Q: The target is the activator of Hsp90 ATPase homologue 1/2-like C-terminal domain-containing protein from Ruoffia.

Target sequence: MDSHKDEHAHEHGHDHNHDHHHHSELDHLTHNHGIDIVLQGELNANIERVWEVLTSNEYVKQWFPELEFESLKAGGNLMFNSGDMHIDMMIYDVEVPSHLSFEWGEGNIVTFDLVSNDDLTTQLNYTQWIHHIDEEHSPKDVTGWLICMQKISAIIDNKPIPDTMELYNEYYDEVEQLIKKQTSAEFE

Starting nanobody, numbered sequentially: QVQLQESGGGLVQAGGSLRLSCAASGSISNFFYIGWYRQAPGKEREQVAGITRHGKTNYADSVKGRFTISRDNDTVYLQMNSLKPEDTAVYYCAAYNLISPLPDYAPGYWGQGTQVTVSS

Modelled complex:
């Protein structure tokens, strides 16, 4: 029913929005298929400063307190600690100062790509490949990452770090709708 | 609702072994992380071991080399060897289905506990 549409999806969706390039190739996946979630922002600092805020644990504890880089290298360890829970995750790739990818949760992959604009600003590209969508968990997880990016921006701008619950109330419904739309529309 | 049940506790001589099991009313494979915890009288609960859905394990220093956590489709196990009187405690399993940048939006599910008593 569906293999003949691969070329149409590639031409119509893939080139139009590279942030969702996997989206068109995934139109024929089963229910609960994986998706790419892309979050983007421009930060008011050069790439080396943005890299420092993203990867130095003194800053990471300000925007994501549960997360800690033990060794920042390919094959290195990233730790998640929340209450009594401790999880080690593998760092897949590091290219200082522009690329970082690591294991996240249940077989997911988080990727950060930094692009220097002009020594004054840096584009931050966040992608999470979500292998199996969880209707309850995935919207909370993605909303949490969006909040982290807002906190990173505040750190870069030397502004007070915003309140987590205010940001959650602001963004959760939009993220939930995004995830629901992608899982429903892509299969049916 | 998820319910967890521990089994396999009991009385054992020092140097002996026990194997604890943790089963869920649903599939245990749906959780990101399963942990074994213990609490001795008058002490704070402490993590003993944990296992991710992908099979990565972690252990408290006090049990490394003596305890082994493992899982199959429906059950998580804690093999406890070379038991010491200091291992006497109530042992709990807990399951977590959330890893997130948000604090505490998906708290763990806990079993009722199973007593392990190691006689000297």
């Amino acid at each position: 029913m569906d293999s003949h549409k691969d070329e149409h999806a590639h031409e119509h969706g893939h080139d139009h929005n590279h942030d969702h390039h996997h989206h068109s190739e995934l139109d024929h996946l089963t229910h609960n298929h994986g998706i790419d979630i892309v979050l983007q922002g421009e930060l008011n600092a050069n790439i080396e400063r943005v890299w420092e805020v993203l990867t130095s644990n003194e800053y990471v504890k300000q925007w994501f307190p549960e997360l800690e880089f033990e060794s920042l290298k390919a094959g290195g360890n990233l730790m998640f600690n929340s209450g009594d829970m401790h999880i080690d995750m593998m760092i897949y790739d590091v290219e200082v100062p522009s690329h970082l990818s690591f294991e996240w949760g249940e077989g997911n992959i988080v990727t950060f790509d930094l692009v220097s604009n002009d020594d004054l600003t840096t584009q931050l590209n966040y992608t999470q490949w979500i292998h199996h969508i969880d209707e309850e968990h995935s919207p909370k997880d993605v909303t949490g990452w969006l909040i982290c990016m807002q906190k990173i921006s505040a750190i870069i701008d030397n502004k007070p770090i915003p309140d987590t619950m205010e940001l959650y109330n602001e963004y959760y419904d939009e993220v939930e709708q995004l995830i629901k739309k992608q899982t429903s529309a892509e299969f049916e | 609702q998820v319910q967890l049940q521990e089994s396999g506790g009991g009385l054992v001589q020092a140097g002996g072994s026990l194997r604890l099991s943790c089963a869920a009313s649903g599939s245990i494979s749906n959780f990101f992380y399963i942990g074994w915890y213990r609490q001795a009288p008058g002490k704070e609960r402490e993590q003993v071991a944990g296992i991710t859905r992908h099979g990565k394990t972690n252990y408290a220093d006090s049990v490394k080399g003596r305890f082994t956590i493992s899982r199959d489709n429906d059950t998580v196990y804690l093999q406890m060897n070379s038991l010491k009187p200091e291992d006497t405690a109530v042992y709990y399993c807990a399951a977590y289905n959330l890893i997130s940048p948000l604090p505490d939006y998906a708290p763990g599910y806990w079993g009722q506990g199973t007593q392990v008593t190691v006689s000297s």

All structures and binding effects discussed here are computed rather than measured.

What does changing the binder's arginine 53 to phenylalanine, in CDR2, do?

A: It is expected to hurt. Arg53 lies against the target's Glu106 and forms a salt bridge with it, which phenylalanine cannot do. The mutant has no reliable pose, so where the ring would sit is unknown.

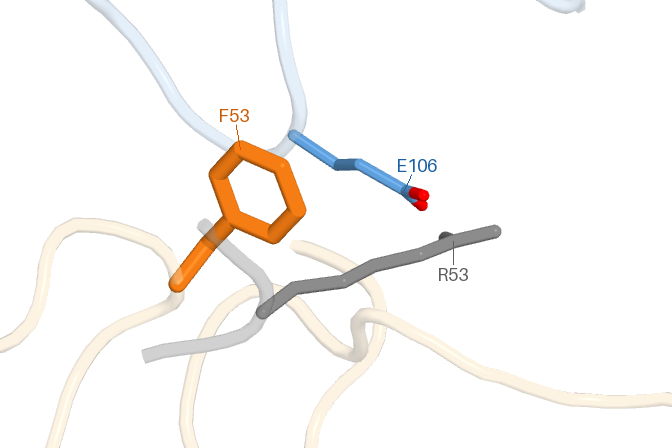
Arginine 53 to phenylalanine near Glu106, with the old side chain gray, the new one orange and target residues blue. Dashes in these pictures mark polar contacts in a single prediction; the text goes by what most predictions agree on, which may be fewer bonds.

Q: What about tyrosine 33 to leucine, in CDR1?

A: Binding is predicted to diminish. Tyr33 covers the target's Met85, His86 and Ile87 and hydrogen-bonds to the His86 backbone. Leucine lacks both the ring and the hydroxyl, which may be why no convincing pose emerges.

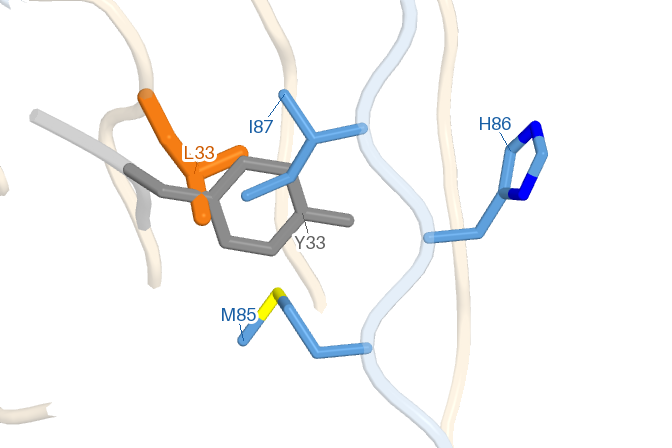
Tyrosine 33 to leucine, with the target's Met85, His86 and Ile87.

Q: And phenylalanine 32 to isoleucine, in CDR1, together with arginine 53 to phenylalanine?

A: The pair is computed to be favorable and is carried forward. The pose shifts, and position 32 trades the target's Glu106 for Ile87 while still touching Gly105. Phe53 gives up the salt bridge but spreads over the target's Ile87, Glu103, Gly105 and Glu106. The binder's Lys56 gains a salt bridge to Asp88, though its Tyr33 and Tyr37 lose hydrogen bonds. Since Phe53 alone is unfavorable, the smaller Ile32 may let the ring settle.

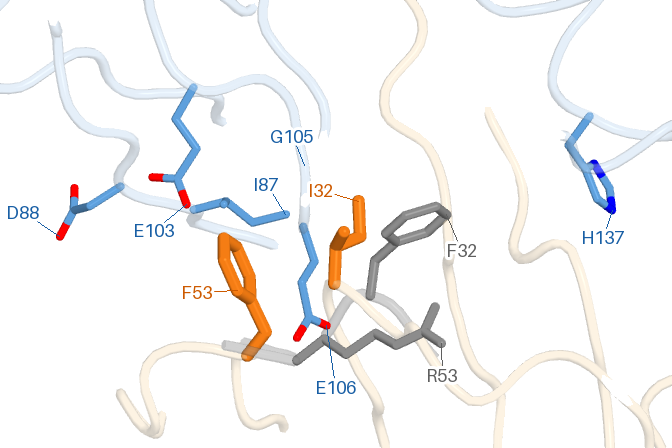
Phenylalanine 32 to isoleucine and arginine 53 to phenylalanine, with the target's Ile87, Glu103, Gly105 and Glu106.

Q: How does glycine 108 to aspartate, in CDR3, fare?

A: It is expected to enhance affinity, and it is kept. Neither residue makes lasting contact with the target, so the effect seems indirect. The binder's Tyr33 now touches the target's Asp84 and His86, and its Tyr37 hydrogen-bonds to Asp84.

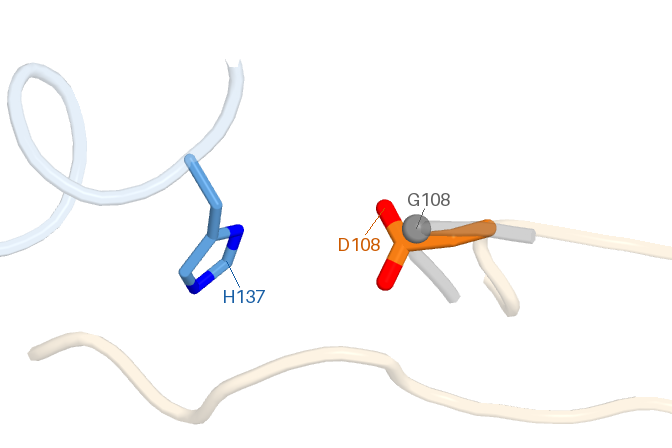
Glycine 108 to aspartate, with the target's His137.

Q: Suppose we change isoleucine 32 to alanine?

A: That mutant is expected to be a weaker binder, so Ile32 stays. In the best design so far, it rests on the target's Met85 and Ile87, whereas alanine only grazes Ile87. The binder's Tyr33 and Lys56 also lose packing. A methyl group is probably too small for this hydrophobic patch.

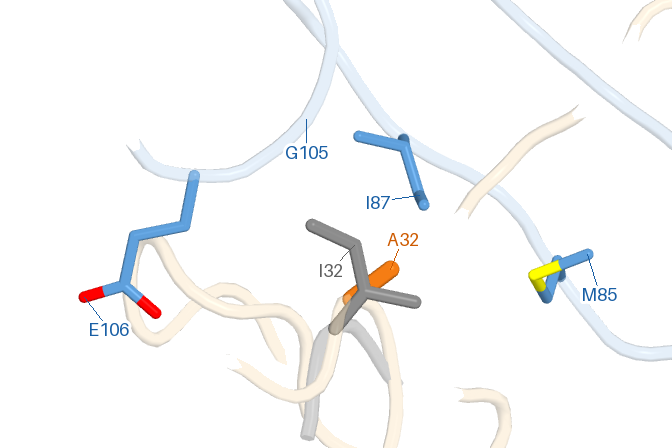
Isoleucine 32 to alanine, with the target's Met85, Ile87, Gly105 and Glu106.

Q: What comes of serine 100 to aspartate, in CDR3?

A: Predicted binding is about the same, and serine is retained. Both residues touch the target's Asp141, and aspartate adds packing and a hydrogen bond with His137. Placing a negative charge beside Asp141 may cancel that gain.

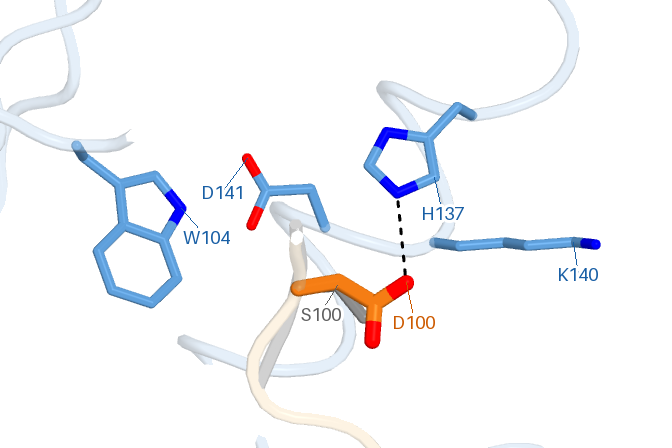
Serine 100 to aspartate, with the target's His137, Lys140 and Asp141.

Q: And tyrosine 33 to proline?

A: It is expected to hurt badly, and no dependable pose is found. Tyr33 now spans the target's Asp84 through Ile87 and hydrogen-bonds to the Asp84 backbone. Proline can supply neither that reach nor that bond, and may also distort the binder's backbone.

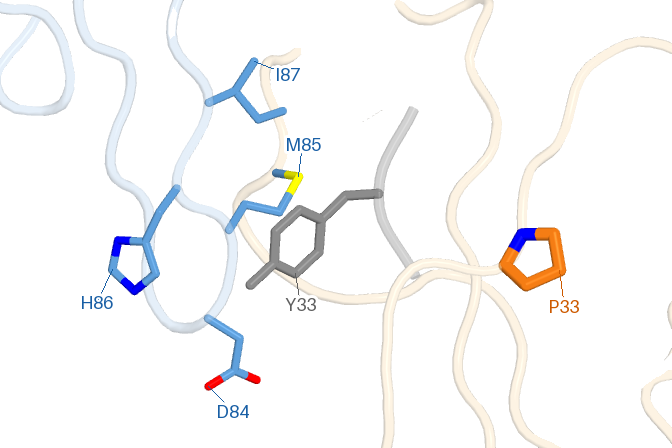
Tyrosine 33 to proline, laid onto the earlier pose, with the target's Asp84 through Ile87.

Q: What does leucine 98 to glycine do in CDR3?

A: It is predicted to boost binding and joins the best design so far. Leu98 packs against the target's Asp134 and His137, with a backbone hydrogen bond to His137. Glycine merely brushes Met85 and His137, and the binder's Tyr33 loses contact with His86. The contacts do not explain the gain, though glycine might ease strain in the loop.

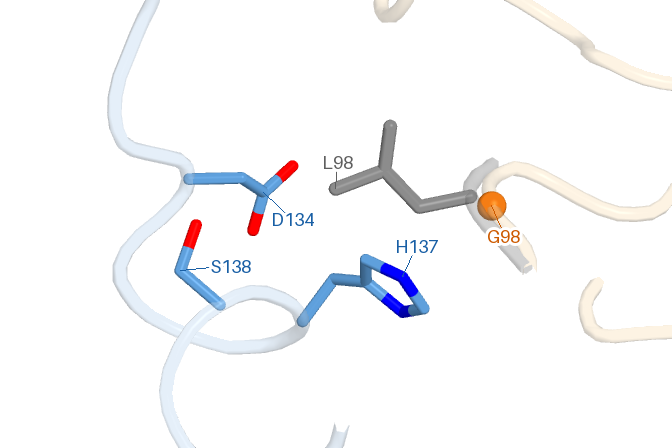
Leucine 98 to glycine, with the target's Asp134, His137 and Ser138.

Q: How about aspartate 104 to lysine, also in CDR3?

A: This is computed to be strongly unfavorable, so it is dropped. Asp104 hardly reaches the target's Ser82, while lysine lies on Met85 and Ile87 with the nanobody docked differently. Those new contacts apparently do not make up for leaving the earlier arrangement.

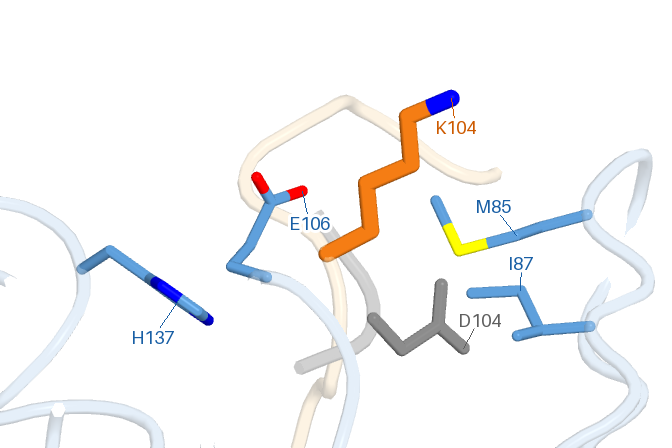
Aspartate 104 to lysine, with the old binder laid onto the new pose beside the target's Met85 and Ile87.

Q: What if aspartate 104 to lysine comes with threonine 52 to serine and lysine 56 to arginine, both in CDR2?

A: Together they are expected to help, and all three are kept. Ser52 preserves the contact with the target's Ile87, and Arg56 the salt bridge to Asp88. Lys104 now makes a backbone hydrogen bond to the target's Ser82. The binder's Tyr33 and Asn58 pick up His86, and its Tyr96 hydrogen-bonds to Asp84. No single mutation can take the credit, but the effect of Lys104 appears to depend on its company.

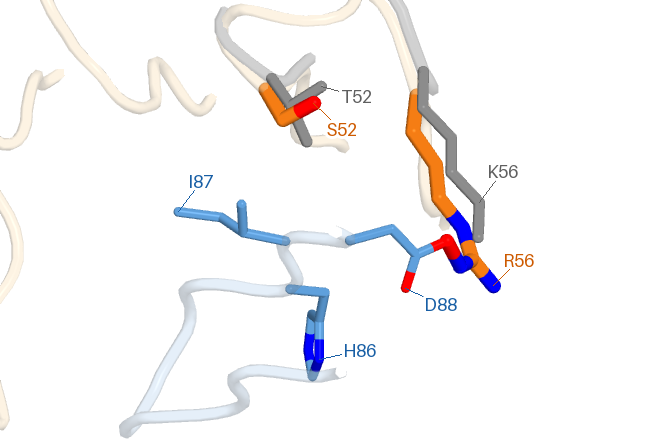
Threonine 52 to serine and lysine 56 to arginine, with the target's His86, Ile87 and Asp88.

Q: And glycine 98 to isoleucine with serine 100 to threonine?

A: The mutant is expected to be a much weaker binder. It docks another way: position 98 leaves the target's Met85 and His137 for Met165, and position 100 leaves Asp141 to hydrogen-bond with Glu66. Two beta-branched residues may restrict the loop, though their effects cannot be separated.

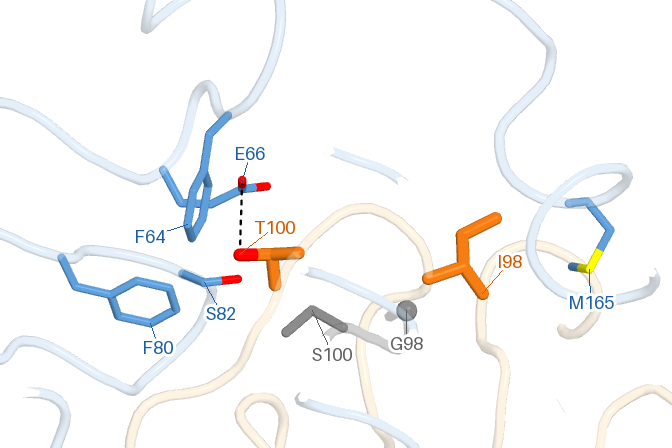
Glycine 98 to isoleucine and serine 100 to threonine, with the old binder laid onto the new pose near the target's Glu66 and Met165.

Q: What happens with tyrosine 33 to aspartate plus tyrosine 96 to valine, in CDR3?

A: They are expected to reduce affinity sharply. Both tyrosines hydrogen-bond to the target's Asp84 and pack against Met85. In the mutant's altered pose, Asp33 forms a salt bridge with the target's Lys140 and Val96 has no stable partner. Losing both rings probably releases the hold around Asp84.

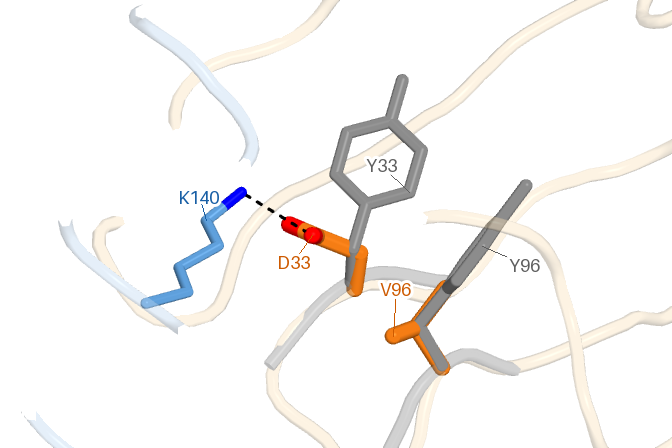
Tyrosine 33 to aspartate and tyrosine 96 to valine, with the old binder laid onto the new pose near the target's Lys140.

Q: How do serine 52 to tyrosine and, in CDR3, tyrosine 109 to arginine fare?

A: Binding is predicted to diminish greatly. The nanobody reorients, taking position 52 from the target's Ile87 to Lys140 and a hydrogen bond with Glu136. Position 109, previously without steady contact, just skims Gly83. Tyrosine may be too bulky beside Ile87, but either mutation could be responsible.

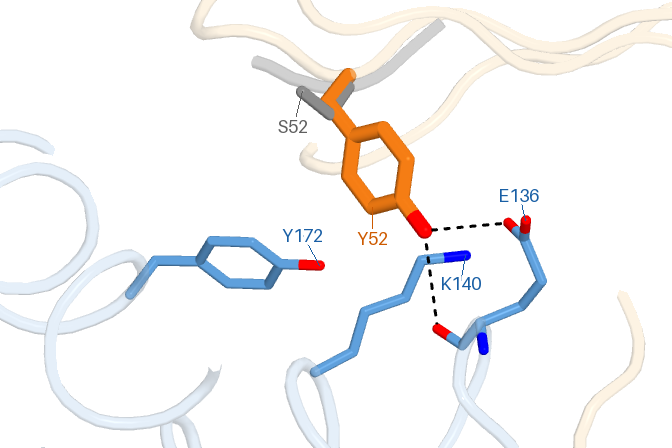
Serine 52 to tyrosine, with the old binder laid onto the new pose near the target's Glu136 and Lys140.

Q: What about phenylalanine 31 to isoleucine, in CDR1?

A: It is computed to be highly unfavorable, although neither residue steadily touches the target. The binder's Tyr33 loses packing on Asp84 and His86, and its Tyr37 loses the hydrogen bond to Asp84. Its Asn97 and Ser100 gain hydrogen bonds to the target's Asp134 and Lys140 backbone, apparently without compensating. Phe31 may support the loop from within.

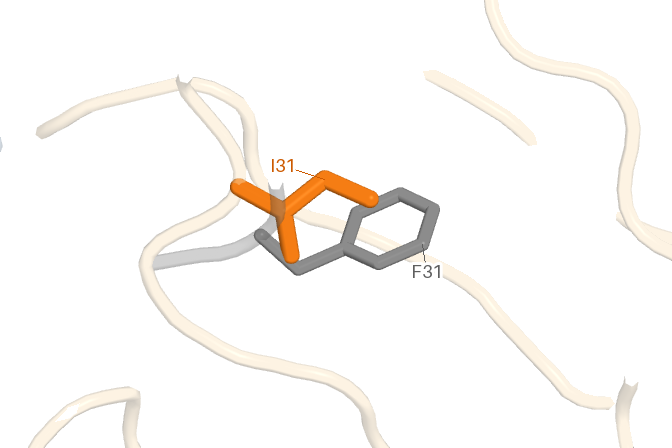
Phenylalanine 31 to isoleucine, with no target residue close enough to draw.

Q: And serine 52 to arginine, with asparagine 97 to glutamate and tyrosine 109 to glycine in CDR3?

A: This set is expected to hurt severely, and it yields no trustworthy pose. Beforehand, Ser52 sits against the target's Ile87, Asn97 lightly touches Asp134 and His137, and Tyr109 has no regular contact. Crowding at position 52 or repulsion from Asp134 is plausible, but neither is isolated.

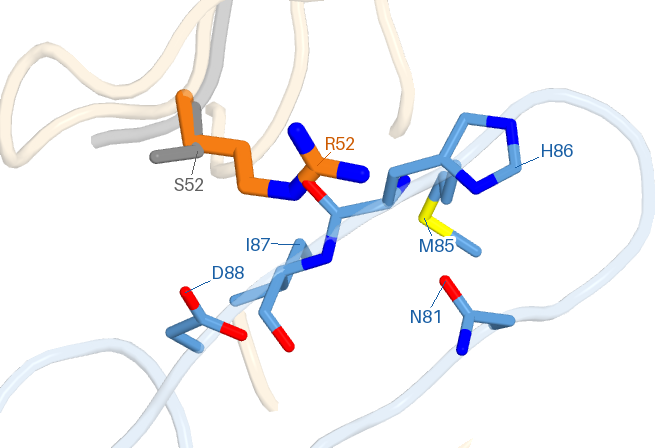
Serine 52 to arginine, laid onto the earlier pose, with the target's His86, Ile87 and Asp88.

Q: What does histidine 54 to asparagine do in CDR2?

A: It is expected to reduce affinity. His54 packs against the target's Glu103 and hydrogen-bonds to it, whereas asparagine ends up grazing Asn169 and Tyr172 in another pose. The shorter amide may be unable to hold that acid as the ring does.

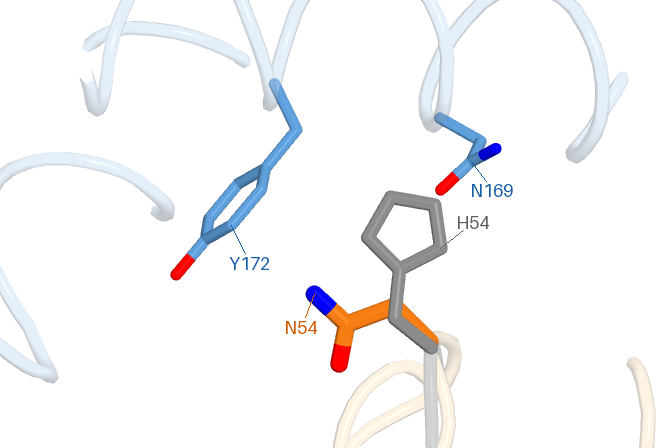
Histidine 54 to asparagine, with the old binder laid onto the new pose near the target's Asn169 and Tyr172.

Q: How about arginine 56 to lysine with lysine 104 to arginine?

A: The swap is computed to be roughly neutral and is not adopted. The salt bridge to the target's Asp88 and the backbone hydrogen bond to Ser82 both survive. Arg104 gains contact with Met85, while the binder's Ile99 loses Met85 and its Ile32 loses Glu106. Either basic residue seems to serve.

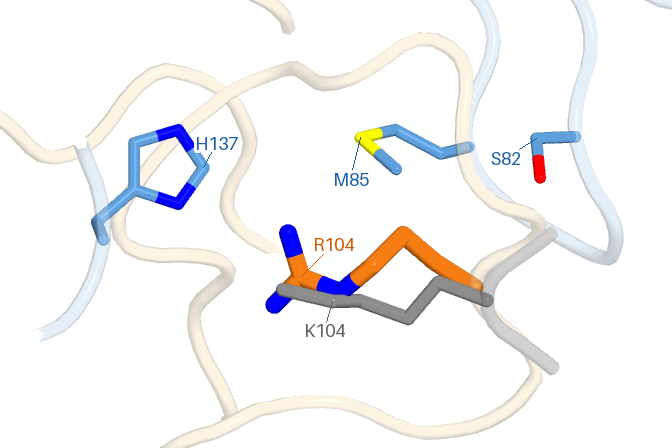
Lysine 104 to arginine, with the target's Ser82, Met85 and His137.

Q: And asparagine 58 to aspartate, in CDR2?

A: Little change in binding is expected, so asparagine stays. The two similarly shaped residues both rest on the target's His86. The binder's Tyr96 loses its hydrogen bond and packing with Asp84, with no clear predicted cost.

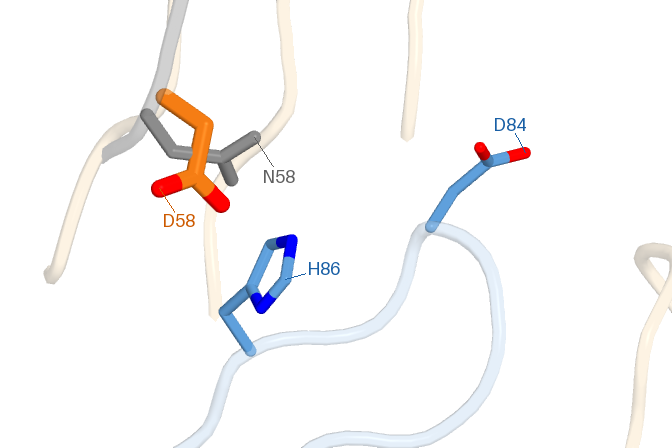
Asparagine 58 to aspartate, with the target's Asp84 and His86.

Q: Which design is best overall?

A: The one carrying Ile32, Ser52, Phe53, Arg56, Gly98, Lys104 and Asp108. It is expected to be a far stronger binder than the starting nanobody, and its interface is modelled with confidence.

Final sequence: QVQLQESGGGLVQAGGSLRLSCAASGSISNFIYIGWYRQAPGKEREQVAGISFHGRTNYADSVKGRFTISRDNDTVYLQMNSLKPEDTAVYYCAAYNGISPLPKYAPDYWGQGTQVTVSS

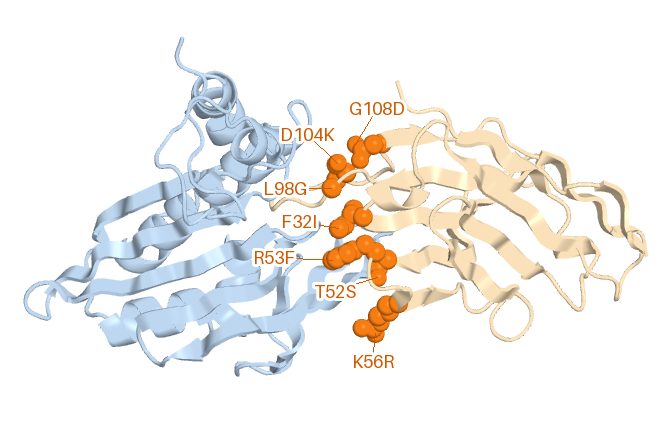
The whole final complex, with the target pale blue, the binder pale orange and side chains that differ from the start as orange spheres.

Q: What does this target want from a binder?

A: The predictions favor a close hold on the target's Asp84 through Asp88. The binder's Tyr33 covers much of this stretch, and its Tyr37 and Tyr96 add hydrogen bonds to Asp84. Around the target's Ile87, they favor hydrophobic Ile32 paired with Phe53, and a small residue at binder position 52. The target's Asp88 suits arginine or lysine at position 56, and its Glu103 suits histidine at 54.

In CDR3, Ile99 and Pro101 meet a largely hydrophobic surface that includes the target's Phe64, Phe80, Trp104 and Trp145, while Leu102 reaches Tyr168. These binder residues are never varied, so their importance is inferred from contacts alone. The predictions also favor the binder's Phe31, Gly98 and Asp108 despite little direct contact, and Lys104 only alongside the accompanying CDR2 changes.

They argue against replacing Tyr33, Phe31 or His54, shrinking position 32 to alanine and, less certainly, adding bulk at 52 or 98.